Design review of a minibinder against a Pseudodesulfovibrio DUF4154 domain

An arginine stands out from a helix of this DUF4154 domain-containing protein from Pseudodesulfovibrio, with leucines and tyrosines around it. The starting design, a 63-residue minibinder, lays its first helix across that arginine. All structures and binding effects here come from computer modelling, and none has been measured.

Target sequence: MGMLRPLLLAFLAWAVLCPARPAPAEDRLTATPDQLRALYVQRLVKYVAWPDGAGPAPGEPFIVAATDPARLRPYFPATDQGAGPHFRLVRWPADCDVLVLAGASRREAAAILKRVADKPVLTITQDPDGPALGAVVNFYMRGGRLKLEVGLGAARRAGLSVSSRLLQLARVHGGGPRE

Starting binder sequence: QTYEFPFSSQIKKVFNFVVDVLAANGGNEDFYFSEEDEKEFRKRFPDPAAEKFLEFLLEQFRN

Predicted complex (target, then binder):
């Protein structure tokens, strides 16, 4: 009886009724890590609050600076007409609300993070040692899946408030007592 | 690398829907996407390509 869940039975019944599960390549649609990170960057701002006098003014776009803006440019079109926040992608260094360090070396990212640590900037890395670098958000891979980490110490130093809903999606680094 | 999904406003809307659902459902363990969430998804995104992208995203969010 064990692990015979409805999902397992549905899988077996599906396999019996269909000759085979669909071939991986032709029936599988994927997004690249660059696309996923760009999608995350654009949604994460919903779950972060900037202190008074920081962040975009009402009706103004978030300024997203990147060390390698070319990797993000295809996913930040100026013609996005959807509801919700708008974004303006610029090259680092620049004053910004969000800083994406994808493509920077670990040494470069660490140096930049130290420079902006006390500024109200949502810093985002993709580094296997991301929490040790002091980023507010880090992307990492586990089991072929893109995952999030949040550095609570880094968020606090930047004066950023991170929603408990974002913390439910992410592994928490440097939080002390559980949140 | 497998078949890449073309970036579009629909992809962004689907991604945002899924993230918001998982954030609301307390997904720090395994992802949680209920039958009610699936019904609302299909109502909002009837295109079969959106369903395939949903399947990809839910796999990405599994622990």
């Amino acid at each position: 009886m064990g692990m015979l869940r409805p999902l397992l039975l549905a899988f077996l019944a599906w396999a019996v009724l269909c000759p085979a599960r669909p071939a991986p390549a032709e029936d599988r649609l994927t997004a690249t890590p660059d696309q996923l990170r760009a999608l995350y960057v654009q949604r994460l701002v919903k779950y972060v609050a900037w202190p008074d006098g920081a962040g975009p003014a009402p009706g103004e776009p978030f300024i997203v600076a990147a060390t390698d803006p070319a990797r993000l440019r295809p996913y930040f079109p100026a013609t996005d007409q959807g509801a919700g926040p708008h974004f303006r992608l610029v090259r680092w260094p620049a004053d910004c609300d969000v800083l994406v360090l994808a493509g920077a070396s670990r040494r470069e990212a660490a140096a930049i993070l130290k420079r902006v640590a006390d500024k109200p900037v949502l810093t985002i890395t993709q580094d296997p040692d991301g929490p040790a670098l002091g980023a507010v958000v880090n992307f990492y891979m586990r089991g072929g899946r893109l995952k999030l980490e949040v550095g609570l110490g880094a968020a606090r130093r930047a004066g950023l408030s991170v929603s408990s809903r974002l913390l439910q999606l992410a592994r928490v680094h440097g939080g002390g007592p559980r949140e | 690398q497998t078949y890449e999904f073309p970036f579009s406003s629909q992809i962004k809307k689907v991604f945002n829907f899924v993230v918001d659902v998982l954030a609301a459902n307390g997904g720090n363990e395994d992802f949680y996407f209920s039958e009610e969430d699936e019904k609302e998804f299909r109502k909002r995104f009837p295109d079969p390509a959106a369903e395939k992208f949903l399947e990809f995203l839910l796999e990405q969010f599994r622990n």

In the starting model, binder Asn16, Val19 and Asp20 surround the arginine, target Arg43, while binder Phe15 covers target Leu39 and Tyr40. The binder's N-terminal strand pairs with the backbone of target Thr30, and its third helix ends beside target Arg145. Each mutant carries substitutions in the binder and is compared with the running best, initially the starting design.

The first mutant combines p.Glu4Asp, p.Phe56Val, p.Leu57Met and p.Gln60Lys, and predicted affinity falls sharply. On the strand, Asp4 gives up target Gln35 and hydrogen-bonds to target Tyr75. In the third helix, Met57 settles against target Leu36 as Val56 leaves it. Lys60 loses the glutamine's contact with target Arg145 and its hydrogen bond to the target Leu146 backbone, and binder Glu59 loses its salt bridge to Arg145. A lysine may be unwelcome near that arginine, but no single substitution can be blamed.

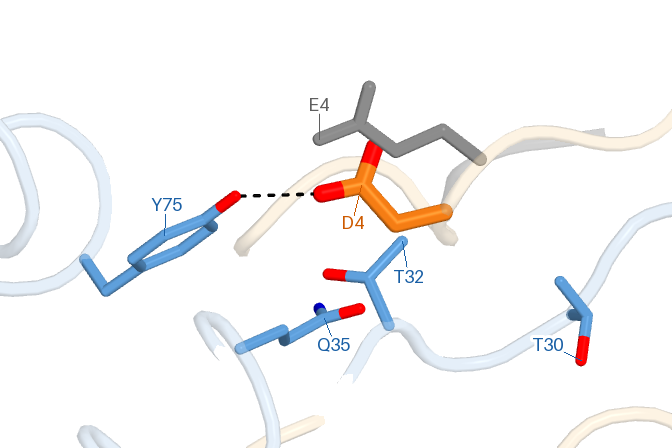
The p.Glu4Asp site with target Thr30, Thr32, Gln35 and Tyr75; in close-ups the old side chain is gray, the new one orange and the target's residues blue. Here and below, any dashes link polar atoms that lie close in one sampled model; some don't hold up in repeat predictions, and the text doesn't count them.

With p.Lys52Leu, predicted affinity is essentially unchanged. The lysine in the third helix only grazes target Asp27 and Leu29, and the leucine grazes Leu29 alone. The position seems too peripheral for the loss of charge to matter.

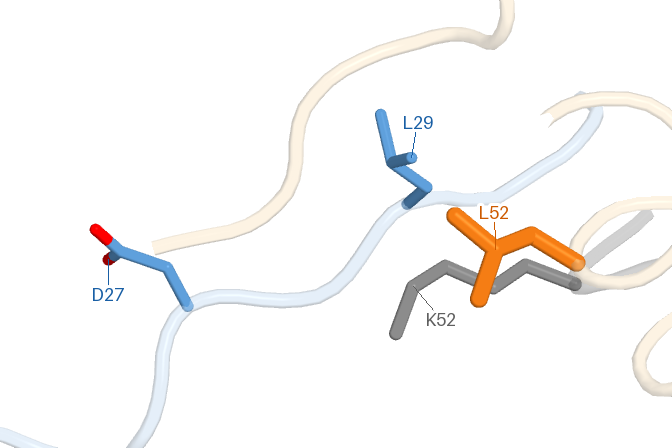
The p.Lys52Leu substitution near target Asp27 and Leu29.

Together, p.Glu4Ser, p.Gly26Gln, p.Lys52Asp and p.Phe56Met bring a fall in predicted affinity. Ser4 trades target Thr32 and Gln35 for Glu26, and Gln26, in a binder loop, lacks the glycine's backbone hydrogen bond to target Gln168. Asp52 makes no lasting contact, and Met56 keeps target Thr30 and Ala31 but not Leu36. The binder also shifts, pulling its Phe5 off target Leu29 and its Phe7 off target Leu39 and Tyr75, so the cost may be spread widely.

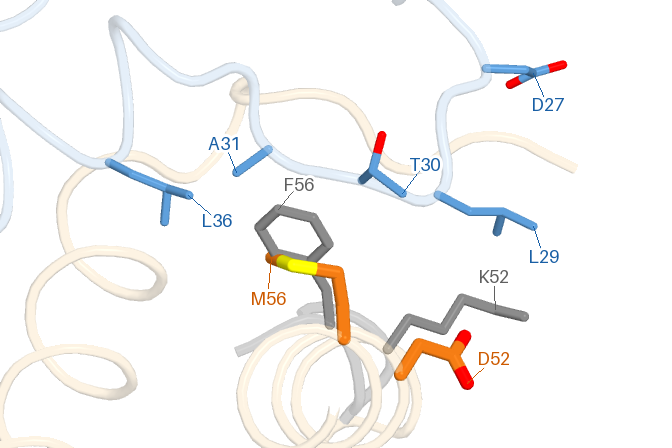
The p.Phe56Met and p.Lys52Asp substitutions with target Asp27, Leu29, Thr30, Ala31 and Leu36.

The p.Leu57Ile mutant leaves predicted affinity about level. Either isomer merely brushes target Leu36, and a new contact between binder Phe61 and target Leu169 brings no evident benefit. The starting design remains the running best.

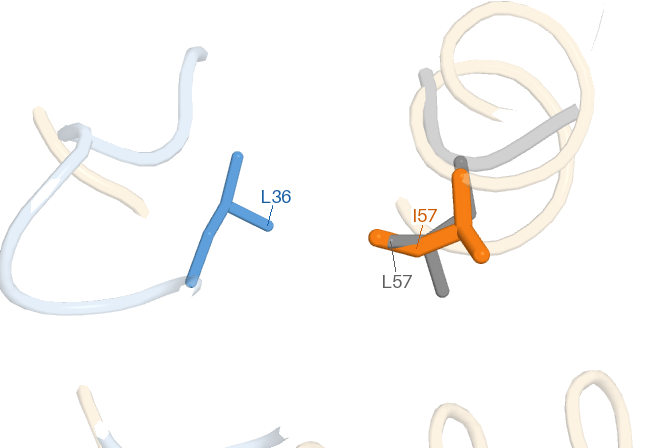
The p.Leu57Ile substitution beside target Leu36.

For p.Tyr3Gly, p.Phe7Trp, p.Ala23Leu and p.Lys52Arg, predicted affinity falls a long way. Gly3 loses both the tyrosine's contact with target Leu29 and the backbone pairing with target Thr30, in keeping with glycine's poor strand propensity. Trp7 retains target Gln35 and Tyr75 but misses Leu39. Leu23 meets the same target residues as alanine did, namely Tyr47, Arg165 and Leu169. Arg52 gains a salt bridge to target Glu26, which does not rescue the combination.

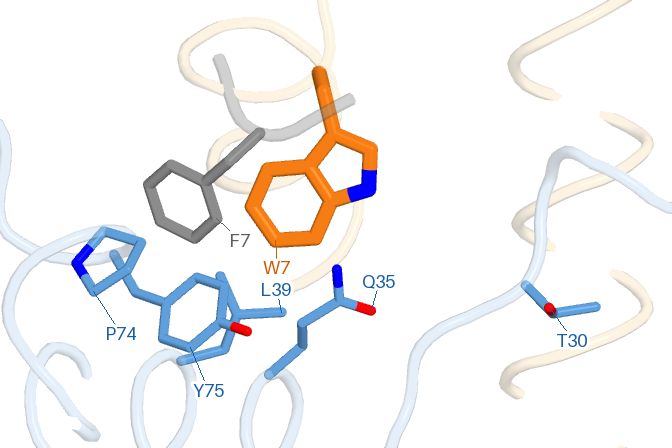
The p.Phe7Trp substitution among target Thr30, Gln35, Leu39, Pro74 and Tyr75.

Next come p.Phe7Gln, p.Phe15Leu, p.Ala23Glu and p.Phe56Tyr, and predicted affinity falls steeply. The model cannot place this binder reliably, so only the old contacts offer clues. Both phenylalanines that cover target Leu39 are replaced, a charge arrives where alanine sat against target Tyr47 and Leu169, and position 56 acquires a hydroxyl. Any of these could contribute.

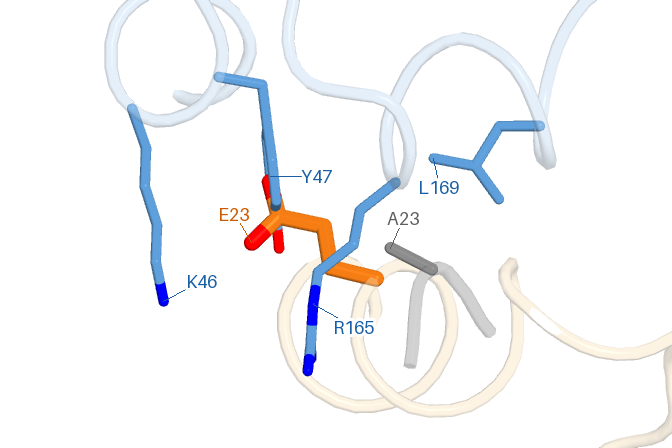
The p.Ala23Glu substitution, laid onto the earlier design's pose, with target Lys46, Tyr47, Arg165 and Leu169.

A mutant carrying p.Phe7Thr, p.Lys12Asn, p.Gly26Asn and p.Asn63Asp shows a large fall in predicted affinity. Its position on the target is uncertain. Threonine offers much less nonpolar surface than the ring it replaces, and asparagine cannot reproduce the salt bridge from binder Lys12 to target Asp80. The effects at binder Gly26, which bonded to target Gln168, and at the lightly engaged C-terminus cannot be separated from these.

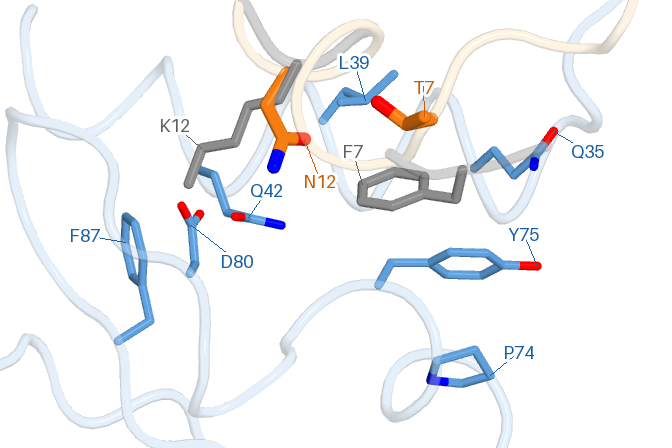
The p.Lys12Asn and p.Phe7Thr substitutions, laid onto the earlier design's pose, with target Gln35, Leu39, Gln42, Pro74, Tyr75, Asp80 and Phe87.

Under p.Tyr3His, p.Phe7Asp, p.Phe15Val and p.Ala23Ser, predicted affinity falls heavily. Again no dependable complex emerges. All the replaced residues rested on nonpolar parts of the target, including Leu29, Leu39 and Leu169, and smaller or more polar side chains probably cover these poorly.

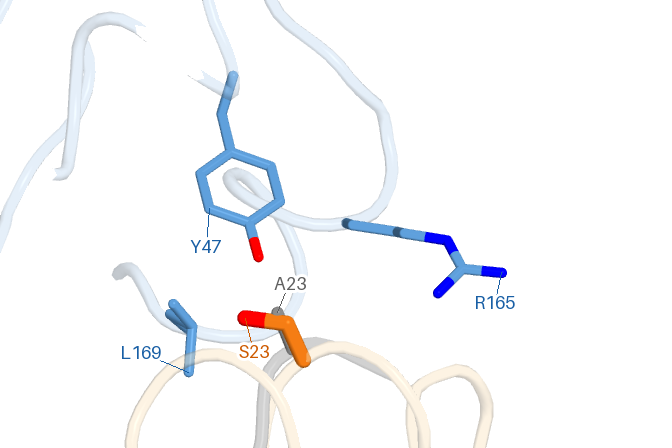
The p.Ala23Ser substitution, laid onto the earlier design's pose, with target Tyr47, Arg165 and Leu169.

With p.Phe56Leu alone, predicted affinity rises, and this mutant becomes the running best. The phenylalanine lay against target Thr30, Ala31 and Leu36, whereas the leucine lies against Leu29 and Thr30. Leucine may fit better beside the target strand, though the contacts do not settle why. Valine, methionine and tyrosine appeared here only alongside other substitutions, so they give no clean comparison.

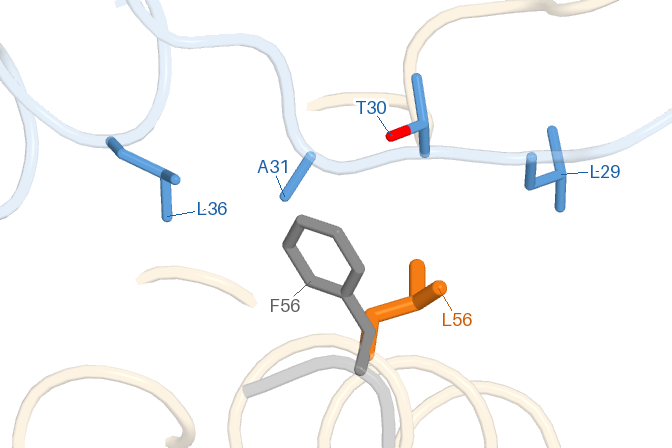
The p.Phe56Leu substitution with target Leu29, Thr30, Ala31 and Leu36.

Adding p.Gln60His to the Leu56 design makes predicted affinity fall sharply. The model finds no convincing placement. Glutamine here touches target Leu36 and Arg145 and hydrogen-bonds to the backbone of target Leu146. Its flexible amide plausibly reaches that backbone in a way that neither histidine's ring nor the earlier lysine can match.

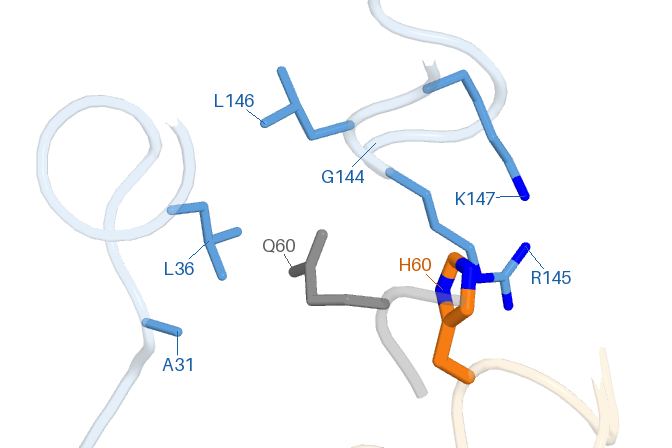
The p.Gln60His substitution, laid onto the earlier design's pose, with target Ala31, Leu36, Gly144, Arg145, Leu146 and Lys147.

The p.Phe7Tyr substitution gives a large fall in predicted affinity. In the loop after the binder's strand, phenylalanine sits on target Leu39 and Tyr75, but tyrosine holds no stable contact. Binder Ile11 picks up Leu39, while binder Gln1 and Tyr3 lose the backbone bonds to target Arg28 that they make in the running best, and Tyr3 leaves target Asp27. The added hydroxyl apparently suits this spot poorly and unsettles the strand.

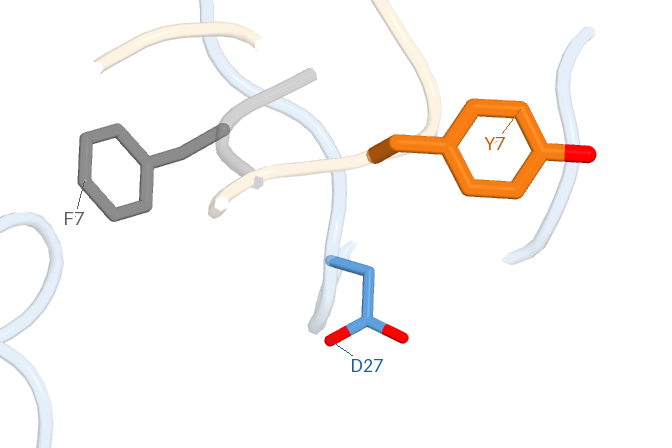
The p.Phe7Tyr substitution with target Asp27, the old binder laid onto the new pose.

Next door, p.Pro6Asn causes predicted affinity to fall. Proline only skims target Leu29 and Gln35, and asparagine keeps neither. The same binder contacts with target Asp27 and Arg28 disappear, although binder Phe31 gains target Leu169. Proline's rigidity may help by holding the strand in place.

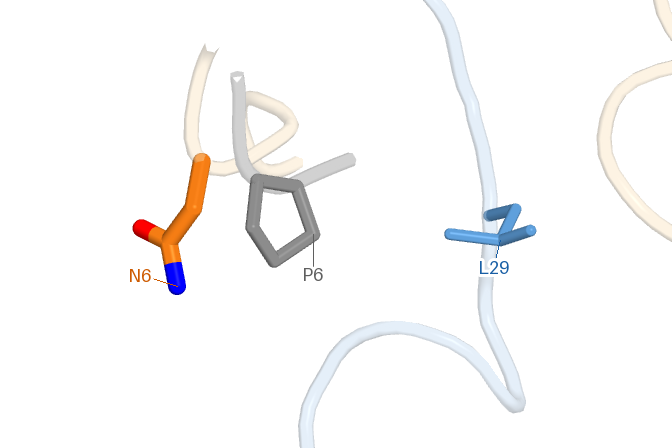
The p.Pro6Asn substitution near target Leu29.

In the C-terminal loop, p.Arg62Met barely moves predicted affinity. Methionine removes a positive charge lying close to target Arg145, and the residue's backbone hydrogen bond switches from target Lys147 to Arg145. Binder Glu59 loses its salt bridge to Arg145, perhaps cancelling any relief from repulsion. Arg62 stays.

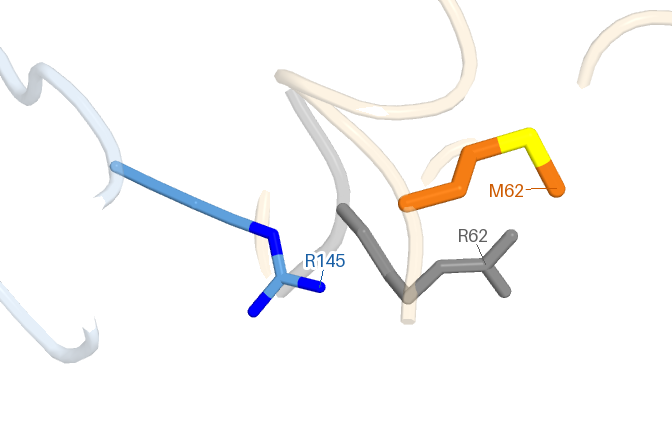
The p.Arg62Met substitution beside target Arg145.

When p.Val19Phe, p.Glu29Pro, p.Lys39Ala and p.Asn63Asp arrive together, predicted affinity rises, and all are carried into the running best. In the first helix, Val19 touched only target Arg43, but Phe19 also reaches target Tyr40, Tyr47, Leu166 and Leu169, a largely hydrophobic patch suited to a ring. Asp63 turns a glancing contact into a salt bridge with target Arg142. Binder positions 29 and 39 have no steady hold on the target before or after. Elsewhere, binder Phe15 exchanges target Leu36 for Arg43, binder Ala23 takes over from Gly26 in bonding to target Gln168, and binder Gln60 adds a backbone bond to target Lys147. Phe19 and Asp63 are plausible contributors, but neither is tested alone.

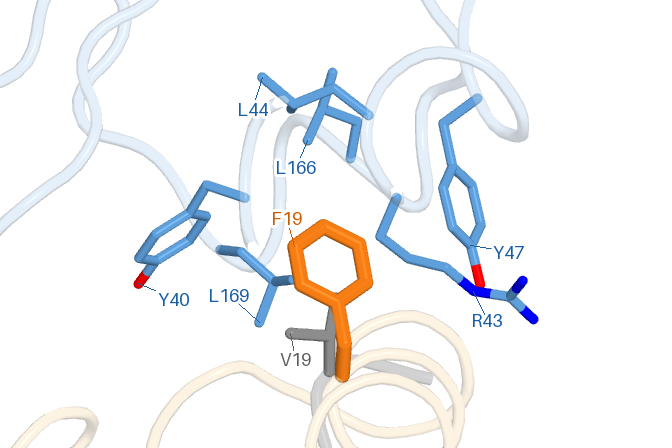
The p.Val19Phe substitution among target Tyr40, Arg43, Leu44, Tyr47, Leu166 and Leu169.

On this background, p.Phe15Gln sends predicted affinity falling steeply. The binder can no longer be positioned with confidence. The ring covered target Leu39, Tyr40 and Arg43, and a polar amide is presumably a poor replacement. The mutants bearing leucine or valine here are consistent with a need for a large nonpolar side chain.

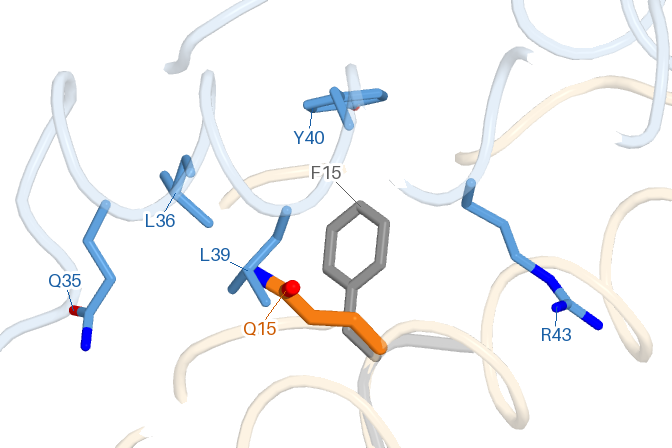
The p.Phe15Gln substitution, laid onto the earlier design's pose, with target Gln35, Leu36, Leu39, Tyr40 and Arg43.

For p.Arg62His, predicted affinity falls. As with methionine, the backbone bond moves from target Lys147 to Arg145 and the binder's Glu59 salt bridge goes. This time binder Phe19 also loses target Leu166, and binder Ala23 its bond to target Gln168. These distant losses may explain the different outcome, though the background differs too.

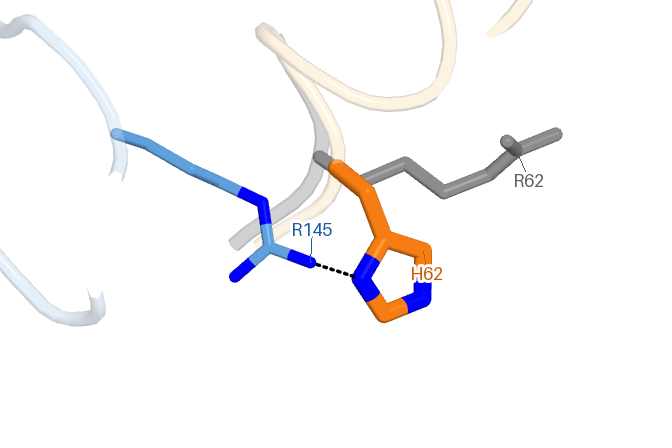
The p.Arg62His substitution with target Arg145, the old binder laid onto the new pose.

Applied to the Phe19 design, p.Phe7Tyr produces a fall in predicted affinity, milder than before. Tyrosine keeps target Tyr75 and reaches Pro77 but leaves Leu39, and the binder's N-terminus again loses target Asp27 and Arg28. In both backgrounds, then, the hydroxyl seems to keep the ring off Leu39.

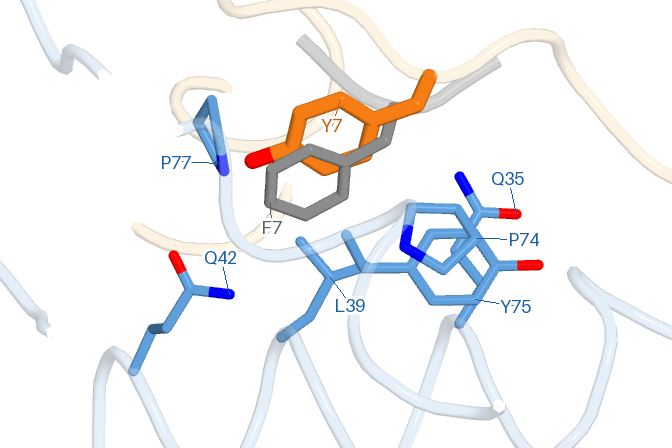
The p.Phe7Tyr substitution with target Gln35, Leu39, Gln42, Pro74, Tyr75 and Pro77.

The best design overall carries p.Val19Phe, p.Glu29Pro, p.Lys39Ala, p.Phe56Leu and p.Asn63Asp. Its predicted affinity exceeds that of the start, and its interface is modelled with confidence.

Final binder sequence: QTYEFPFSSQIKKVFNFVFDVLAANGGNPDFYFSEEDEAEFRKRFPDPAAEKFLELLLEQFRD

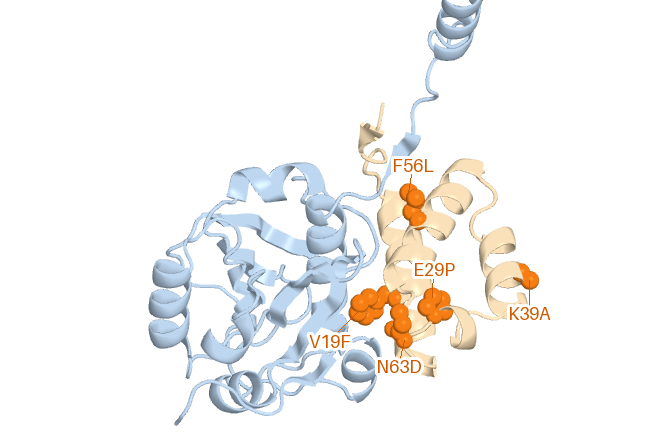
The whole final complex, with the target pale blue, the binder pale orange and side chains that differ from the start as orange spheres.

The predictions favor a binder that covers the hydrophobic surface around target Arg43 with aromatic rings: Phe7 on target Leu39 and Tyr75, Phe15 on target Leu39 and Tyr40 and, on less direct evidence, Phe19 toward target Tyr47, Leu166 and Leu169. They favor a strand paired with target Arg28 and Thr30 and followed by binder Pro6, leucine over phenylalanine at binder position 56, and binder Gln60 bonded to the target Leu146 backbone. In the best model, binder Asp20, Glu59 and Asp63 meet the positive charges of target Arg43 and Lys46, Arg145, and Arg142 respectively, though none is tested individually. Binder positions 52 and 57 tolerate the aliphatic swaps tried, and position 62 tolerates methionine. The predictions argue against tyrosine at binder position 7, a polar side chain at 15, histidine at 60 or 62, and changes that loosen the N-terminal strand.